# Designing a minibinder against a Telmatospirillum RNA pyrophosphohydrolase

The target, RNA pyrophosphohydrolase from Telmatospirillum: MHGPTGYRSGIGIVLMNRQGRVFVGHRKDGRDPPWQMPQGGMQPGEPPEQAALRELKEELGTDRAVVIATCPHWLRYDYPKAASTKRALLFRGQRHKWFLMRFTGNDGDIVVETEHPEFSSWRWMAPDEVVANVISFKRDVYRVVMQQFAPFLGHMQDNRQAAPISPVLITPSRQHDLRG

The starting 73-residue minibinder: MKKEKKTYTVRILRYSDDIVLLIGEKGSDELRIFTFKVESSNKDKPINITINVRAESYEEALKIAEEIVKKLL

Here is the predicted structure of the unmutated complex.
């Protein structure tokens, strides 16, 4: 009969700061774990890099980043069959084009309280912590993405087993200071 | 009757205890991801290879790739 047969096309962003840590936002929708790298859908006919830059501005309130690299292939995965989200009723899964960006601004330039906020808060996270801190059905794609960009992310030791736990970097001057 | 076998590109990567398979039809700009855990005594041995697999479907290509990985361990 009708399972959904299509895939939601989108982009994802690995946004890296000068310390080699990556941006994650705390989702507002109650997902557990709640952390996610920026991602969003594409408009019809929109080139993927243009969509990534637009999504960065819409979700993080800043355009102070440069694209360093992109994964050469779209990465596709199915939603779990047990998923009950509205998205799983419309789509069989997602396909994303991923971009590595270097952040060129200051933490104060990041504002997640935008017109249509996706995130309630944000932080810089060590690359080796990101996979464990995203909802389980995205972990495989996040694992691939972090490995593809490992040469740019500094001290990832991908030829060995688990690395020591990296400390969480939190800057007191971020969005917890209200701006409106 | 349906077409013959297709050629699938399979990239086999190892991340600690996980094997990640990236599988797509040859020439496609899209890869599907499948991950499974391995219980090998040599967890530090890197695996990073690309092979072509002749199969009638993604599911068959995946099964063939899993069998190949078992021989690599």
């Amino acid at each position: 009969m009708h399972g959904p047969t299509g895939y939601r096309s989108g982009i994802g962003i690995v946004l890296m700061n000068r310390q080699g840590r990556v941006f994650v936002g705390h989702r507002k929708d109650g997902r557990d774990p709640p952390w996610q790298m920026p991602q969003g859908g594409m408009q019809p006919g929109e080139p993927p890099e243009q969509a990534a830059l637009r999504e960065l501005k819409e979700e993080l309130g800043t355009d102070r980043a440069v694209v360093i690299a992109t994964c050469p292939h779209w990465l596709r995965y199915d939603y779990p069959k047990a998923a009950s989200t509205k998205r799983a009723l419309l789509f069989r899964g997602q396909r994303h084009k991923w971009f590595l960006m270097r952040f060129t601004g200051n933490d104060g330039d990041i504002v997640v309280e935008t017109e249509h906020p996706e995130f309630s808060s944000w932080r810089w996270m060590a690359p080796d912590e990101v996979v464990a801190n995203v909802i389980s059905f995205k972990r495989d794609v996040y694992r691939v993405v972090m490995q593809q960009f490992a040469p740019f992310l500094g001290h990832m030791q991908d030829n060995r087993q688990a690395a020591p736990i990296s400390p969480v970097l939190i800057t007191p001057s971020r969005q917890h200071d209200l701006r409106g | 009757m349906k077409k013959e076998k297709k050629t699938y590109t399979v990239r086999i990567l190892r991340y600690s205890d996980d094997i990640v398979l990236l599988i797509g039809e040859k020439g496609s700009d899209e890869l599907r991801i499948f991950t499974f855990k391995v219980e090998s005594s040599n967890k530090d041995k890197p695996i990073n290879i690309t092979i072509n697999v002749r199969a009638e479907s993604y599911e068959e290509a995946l099964k063939i790739a899993e069998e190949i990985v078992k021989k690599l361990l």

The target site combined a strand (W74 to Y77), a helical surface (D140 to Q147) and nearby residues including H73, R92 and R95. The binder's third strand, containing E30 to T35, lay alongside the target strand. All structures and outcomes here came from computer prediction, and none was measured in a laboratory.

Each variant was built on, and compared with, the best design so far, called the current lead. Mutations always refer to the binder.

## The binder's third strand

The first variant combined I33V and R54M. I33 had rested against target L75, V141 and V144, while R54 had no persistent contact. Predicted affinity decreased, and no reliable binding arrangement emerged. Valine may have been too short for that hydrophobic patch, though the mutations were not separated.

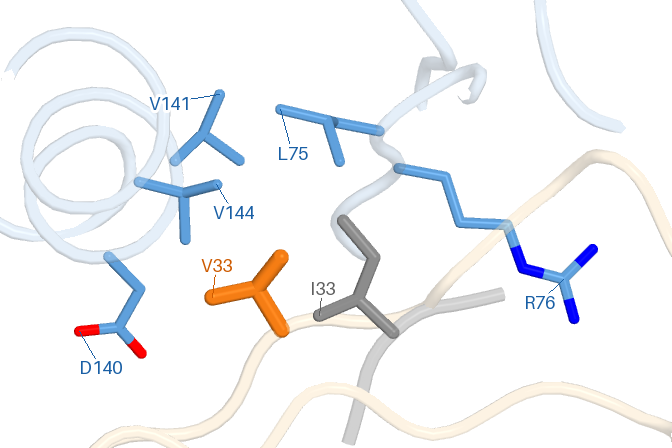
I33V near target L75, V141 and V144, with the old side chain gray, the new one orange and target residues blue. Here and below, any dashes link polar atoms that lie close in one sampled model; some don't hold up in repeat predictions, and the text doesn't count them.

Next came E30L with K43Y. E30 had lain against target W74 and R76 and formed salt bridges with R76 and R95; K43 had no regular partner. The calculation strongly disfavored the pair and could not place the binder with confidence. Losing a negative charge beside the arginines was a plausible cause, although K43Y may have contributed.

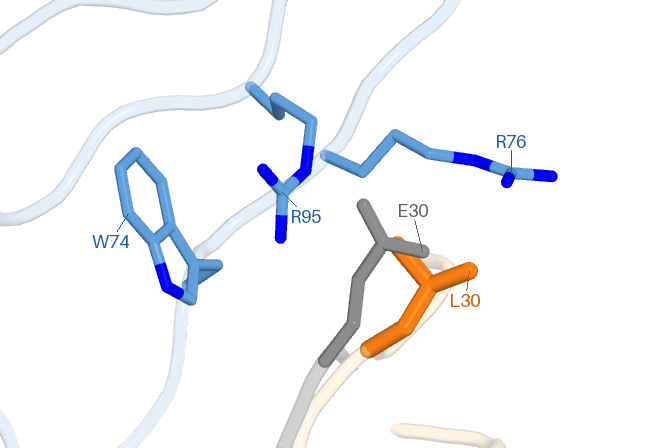
E30L, overlaid on the earlier design's pose, with target W74, R76 and R95.

L31I and R32S were introduced together. L31 had touched target H73 and made backbone hydrogen bonds with W74 and R76, while R32 had sat close to the positively charged R76 and R92. Predicted affinity increased greatly, and this became the current lead. The binder shifted, I31 kept the leucine's contacts, and S32 hydrogen-bonded to R76. Relief of charge repulsion and isoleucine's preference for strands could each have helped.

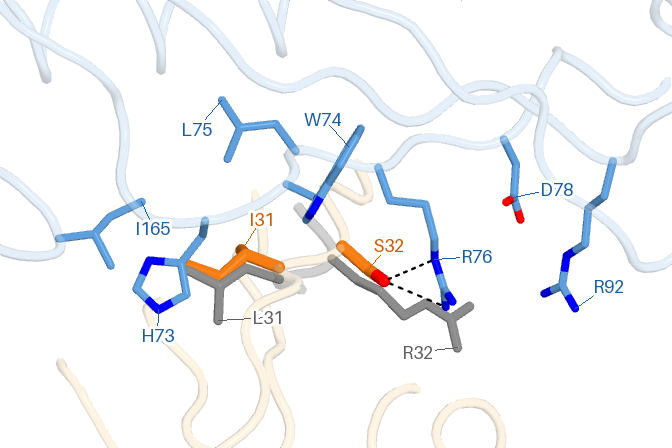
L31I and R32S with target H73 to R76, D78 and R92.

I31Y put an aromatic ring in place of the isoleucine next to target H73. It was expected to reduce affinity sharply. Y31 kept the same contacts, but the binder moved, losing I33's backbone hydrogen bond with R76 and Y15's hydrogen bond to target Q147. New packing by those binder residues apparently could not offset the disturbance.

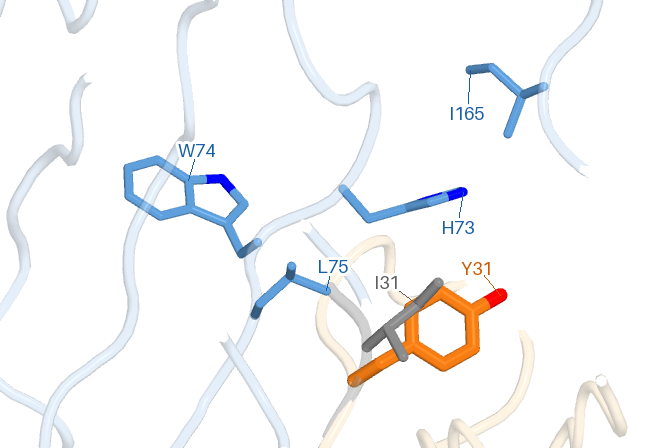
I31Y with target H73, W74, L75 and I165.

T35S removed a methyl group from a threonine that both pressed against and hydrogen-bonded to target D140. The calculation favored it, making it the current lead. S35 kept the hydrogen bond without the packing, so the smaller residue may have let the binder settle more comfortably.

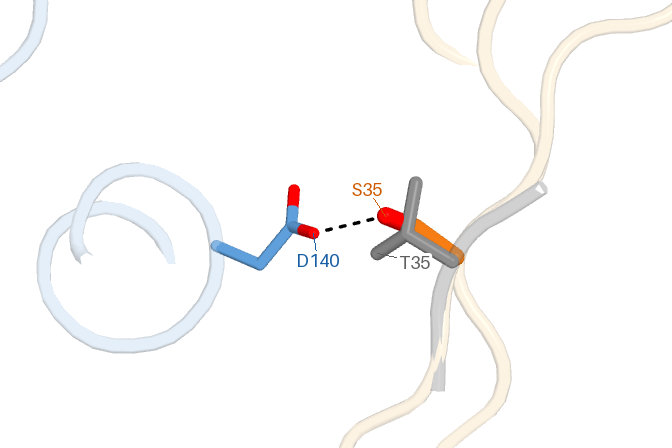
T35S beside target D140.

## The target helix and the adjoining strand

Another variant paired Y15W with I33M. Y15 had leaned on target R143; I33 had contacted D140, V141 and V144 and bonded to R76 through its backbone. Predicted affinity fell. W15 also reached Q147, and binder V20 and S28 gained contacts, but M33 lost V144. Flexible methionine may have fitted the patch less well, although the tryptophan could also have been responsible.

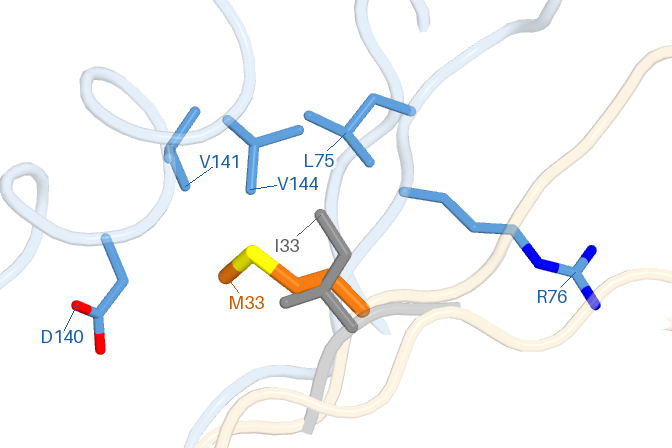
I33M with target L75, R76, D140, V141 and V144.

I31P replaced the isoleucine whose backbone paired with target W74 and R76. This was heavily disfavored by the calculation. P31 still touched H73, but its backbone hydrogen bonds vanished, as did I33's bond with R76 and binder E59's salt bridge with target R92. Proline has no amide hydrogen to donate and probably disrupted the strand pairing.

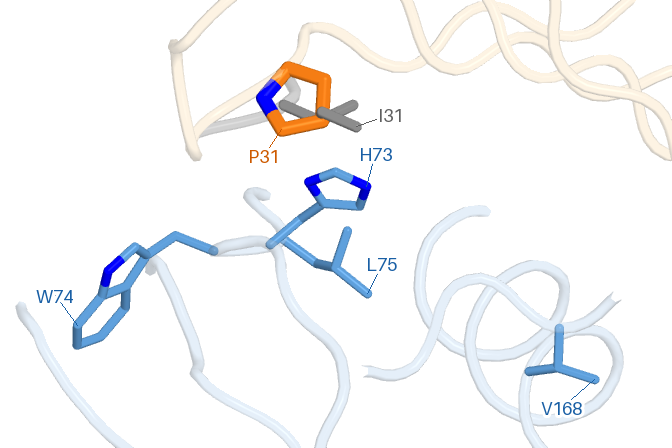
I31P with target H73, W74, L75 and V168.

V20I was combined with S35T. V20 had only grazed target D140 and R143, and S35 had hydrogen-bonded to D140. The pair was expected to reduce affinity. I20 now lay against R143, and T35 regained its packing on D140. The result agreed with the earlier preference for serine, leaving the effect of V20I uncertain.

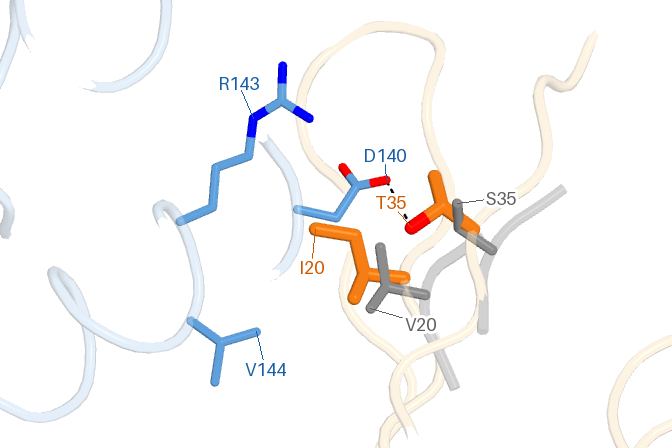
S35T and V20I with target D140, R143 and V144.

## Along target W74 and R76

D29H and E30F changed neighboring acidic residues. D29 had made a backbone hydrogen bond with target W74, while E30 had touched W74 and paired with R76 and R95. Predicted affinity dropped steeply. H29 preserved the backbone bond, and F30 lay against W74, R76 and R95 without any salt bridge. Aromatic packing seemed a poor substitute for charge pairing, though D29H was not tested alone.

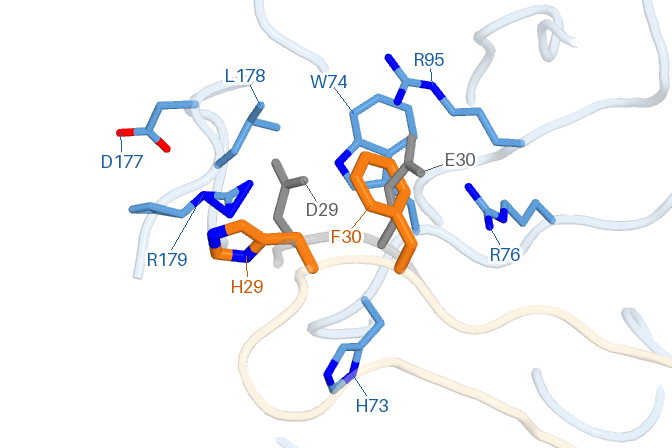
E30F and D29H with target H73, W74, R76 and R95.

I31L and S35T restored starting residues, replacing the isoleucine beside target H73 and the serine bonded to D140. The calculation strongly disfavored this variant. L31 kept the backbone bonds and also touched L75, and T35 pressed on D140 again, while I33 lost contact with D140. Since the other variants differing by threonine 35 had fared less badly, leucine probably added to the loss.

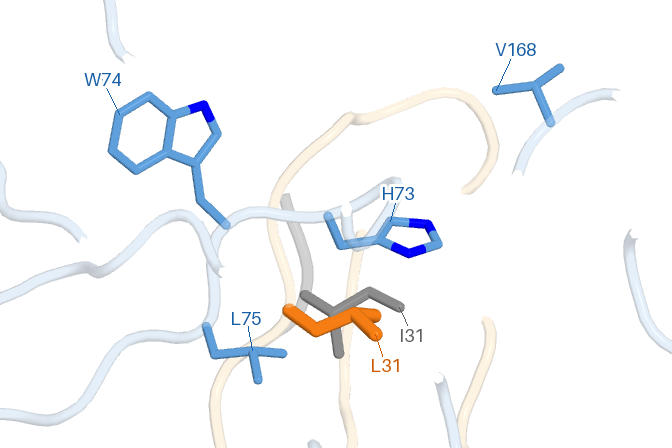
I31L with target H73, W74, L75 and V168.

E30W with I33N altered the glutamate paired with target R76 and R95 and the isoleucine lying on V141 and V144. A large decrease in predicted affinity followed, with no dependable placement of the binder. Either the missing charge or a polar amide on a hydrophobic surface could have explained it.

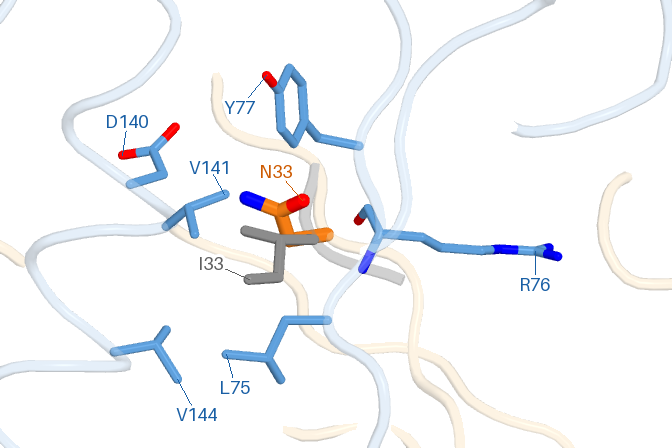
I33N, overlaid on the earlier design's pose, with target L75, R76, V141 and V144.

## Around target R76 and R92

S32K replaced the serine hydrogen-bonded to target R76. It was expected to reduce affinity greatly. K32 gained a salt bridge with target D78, but lost the hydrogen bond and approached R92, whose salt bridge with binder E59 broke. Like the original arginine, lysine probably brought unwelcome positive charge to this region.

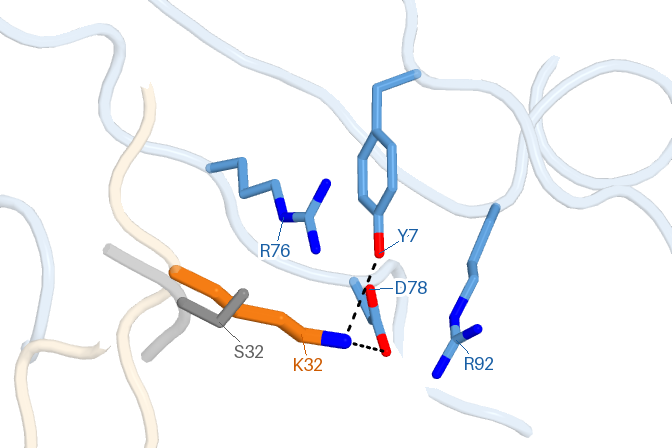
S32K with target Y7, R76, D78 and R92.

E30N and E59M changed the glutamates that had paired with target R76 and R95, and with R92, respectively. The combination was disfavored by the calculation. N30 touched R76 and hydrogen-bonded to R95, while M59 merely brushed R92. The lost salt bridges were the likely cause, with the hydrogen bond perhaps softening the effect.

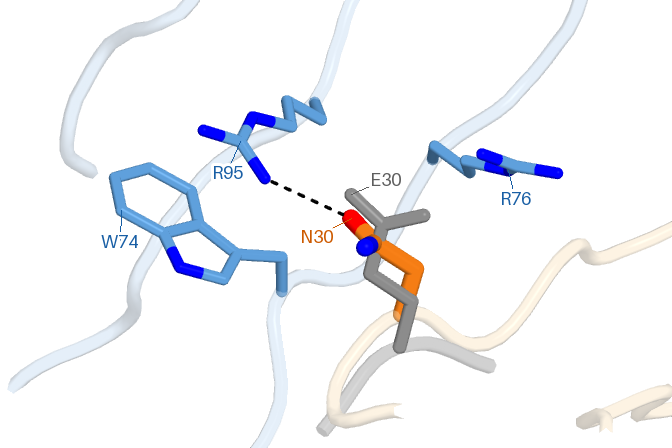
E30N with target W74, R76 and R95.

D18T and E59D came next. D18 had formed a salt bridge with target R143, and E59 one with R92. Predicted affinity rose, and the variant became the current lead. T18 gave up its salt bridge and only skimmed D140, whereas D59 held on to R92. The shorter acid may have suited the shifted binder, but the contacts did not reveal which mutation helped.

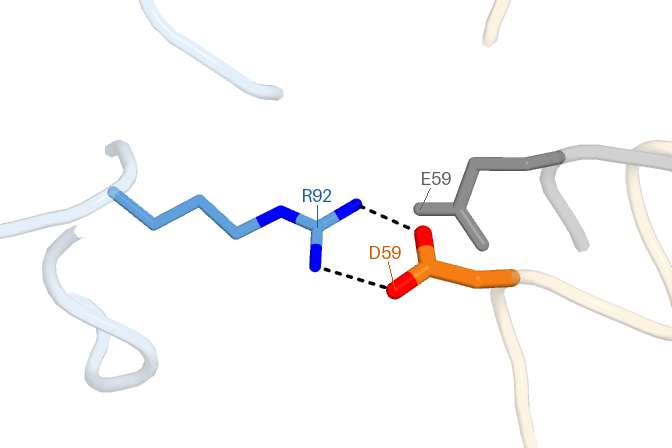
E59D beside target R92.

## The edges of the interface

N52T changed a residue in the binder's fourth strand with no lasting target contact. Predicted affinity stayed about the same, and the current lead was kept. T52 also found no partner, which probably explained the indifference, although the binder moved and S35 rested against target D140.

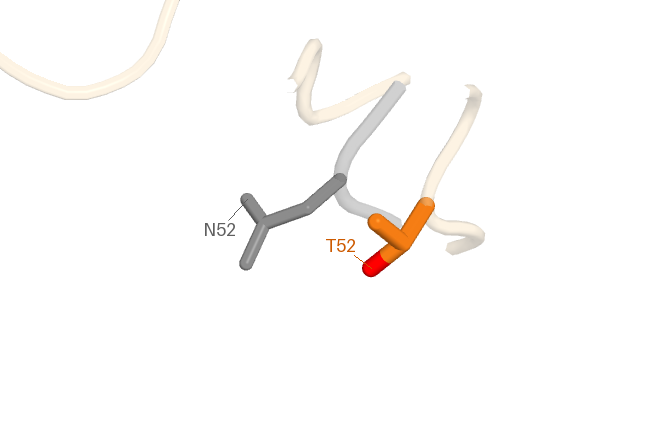
N52T, with no target residue close enough to be drawn.

D29N removed the charge from the loop residue whose backbone bonded to target W74. The calculation was essentially indifferent, so the mutation was not carried forward. N29 made the same bond, suggesting that this contact did not need the side chain's charge.

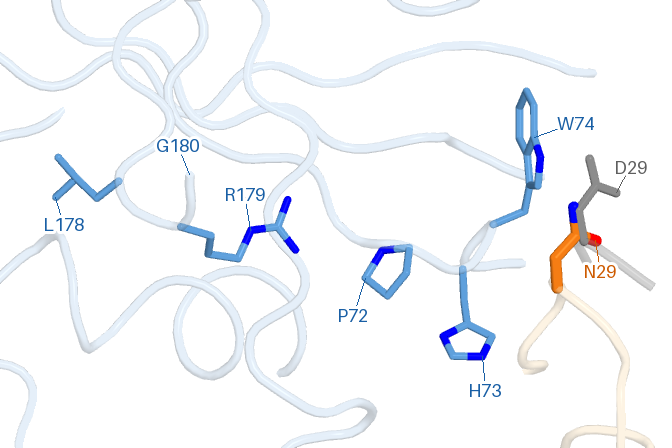
D29N with target P72, H73 and W74.

D59S replaced the aspartate in the binder's helix that paired with target R92. Predicted affinity decreased sharply. The binder shifted, and S59 had no stable contact. Serine was probably too short and, like methionine, lacked the charge to hold R92, though the contacts did not explain why the earlier methionine variant had lost less.

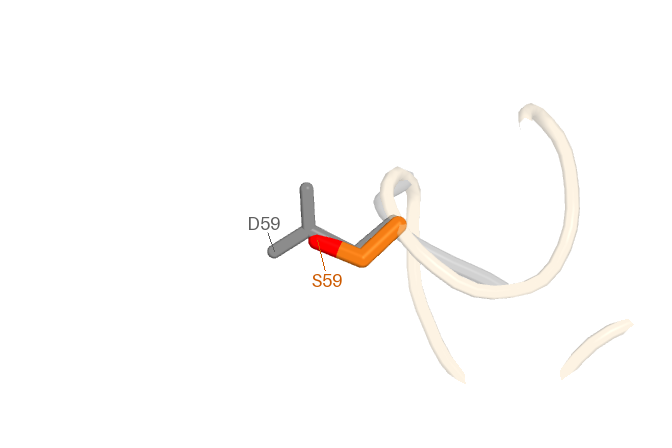
D59S, with the old binder overlaid on the new pose and no target residue close enough to be drawn.

## What the target favored

The best design overall carried D18T, L31I, R32S, T35S and E59D: MKKEKKTYTVRILRYSDTIVLLIGEKGSDEISIFSFKVESSNKDKPINITINVRAESYDEALKIAEEIVKKLL

The calculation favored it strongly over the start and modelled its interface with confidence.

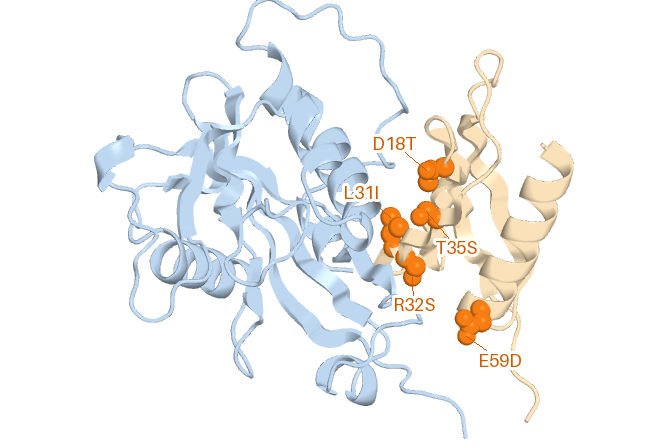
The final complex, with the target pale blue, the binder pale orange and side chains that differ from the start as orange spheres.

The predictions favored a binder strand paired with target W74 and R76 through the backbone of positions 29, 31 and 33. Isoleucine was preferred at 31, beside H73, and at 33, over L75, V141 and V144, although every change at 33 came with a second mutation. Acidic side chains were favored at 30, facing R76 and R95, and at 59, facing R92. Small hydroxyl-bearing serines suited 32 and 35, where they hydrogen-bonded to R76 and D140.

Binder Y15 on target R143 and Q147, Y58 on R92, R11 on V168 and L22 on L169 completed the modelled interface, but their individual value was not established. Positions 29 and 52 tolerated the modest changes tried.

The predictions argued against proline, tyrosine and probably leucine at 31, positive charge at 32, the extra methyl of threonine at 35, and neutral replacements for the acids at 30 and 59.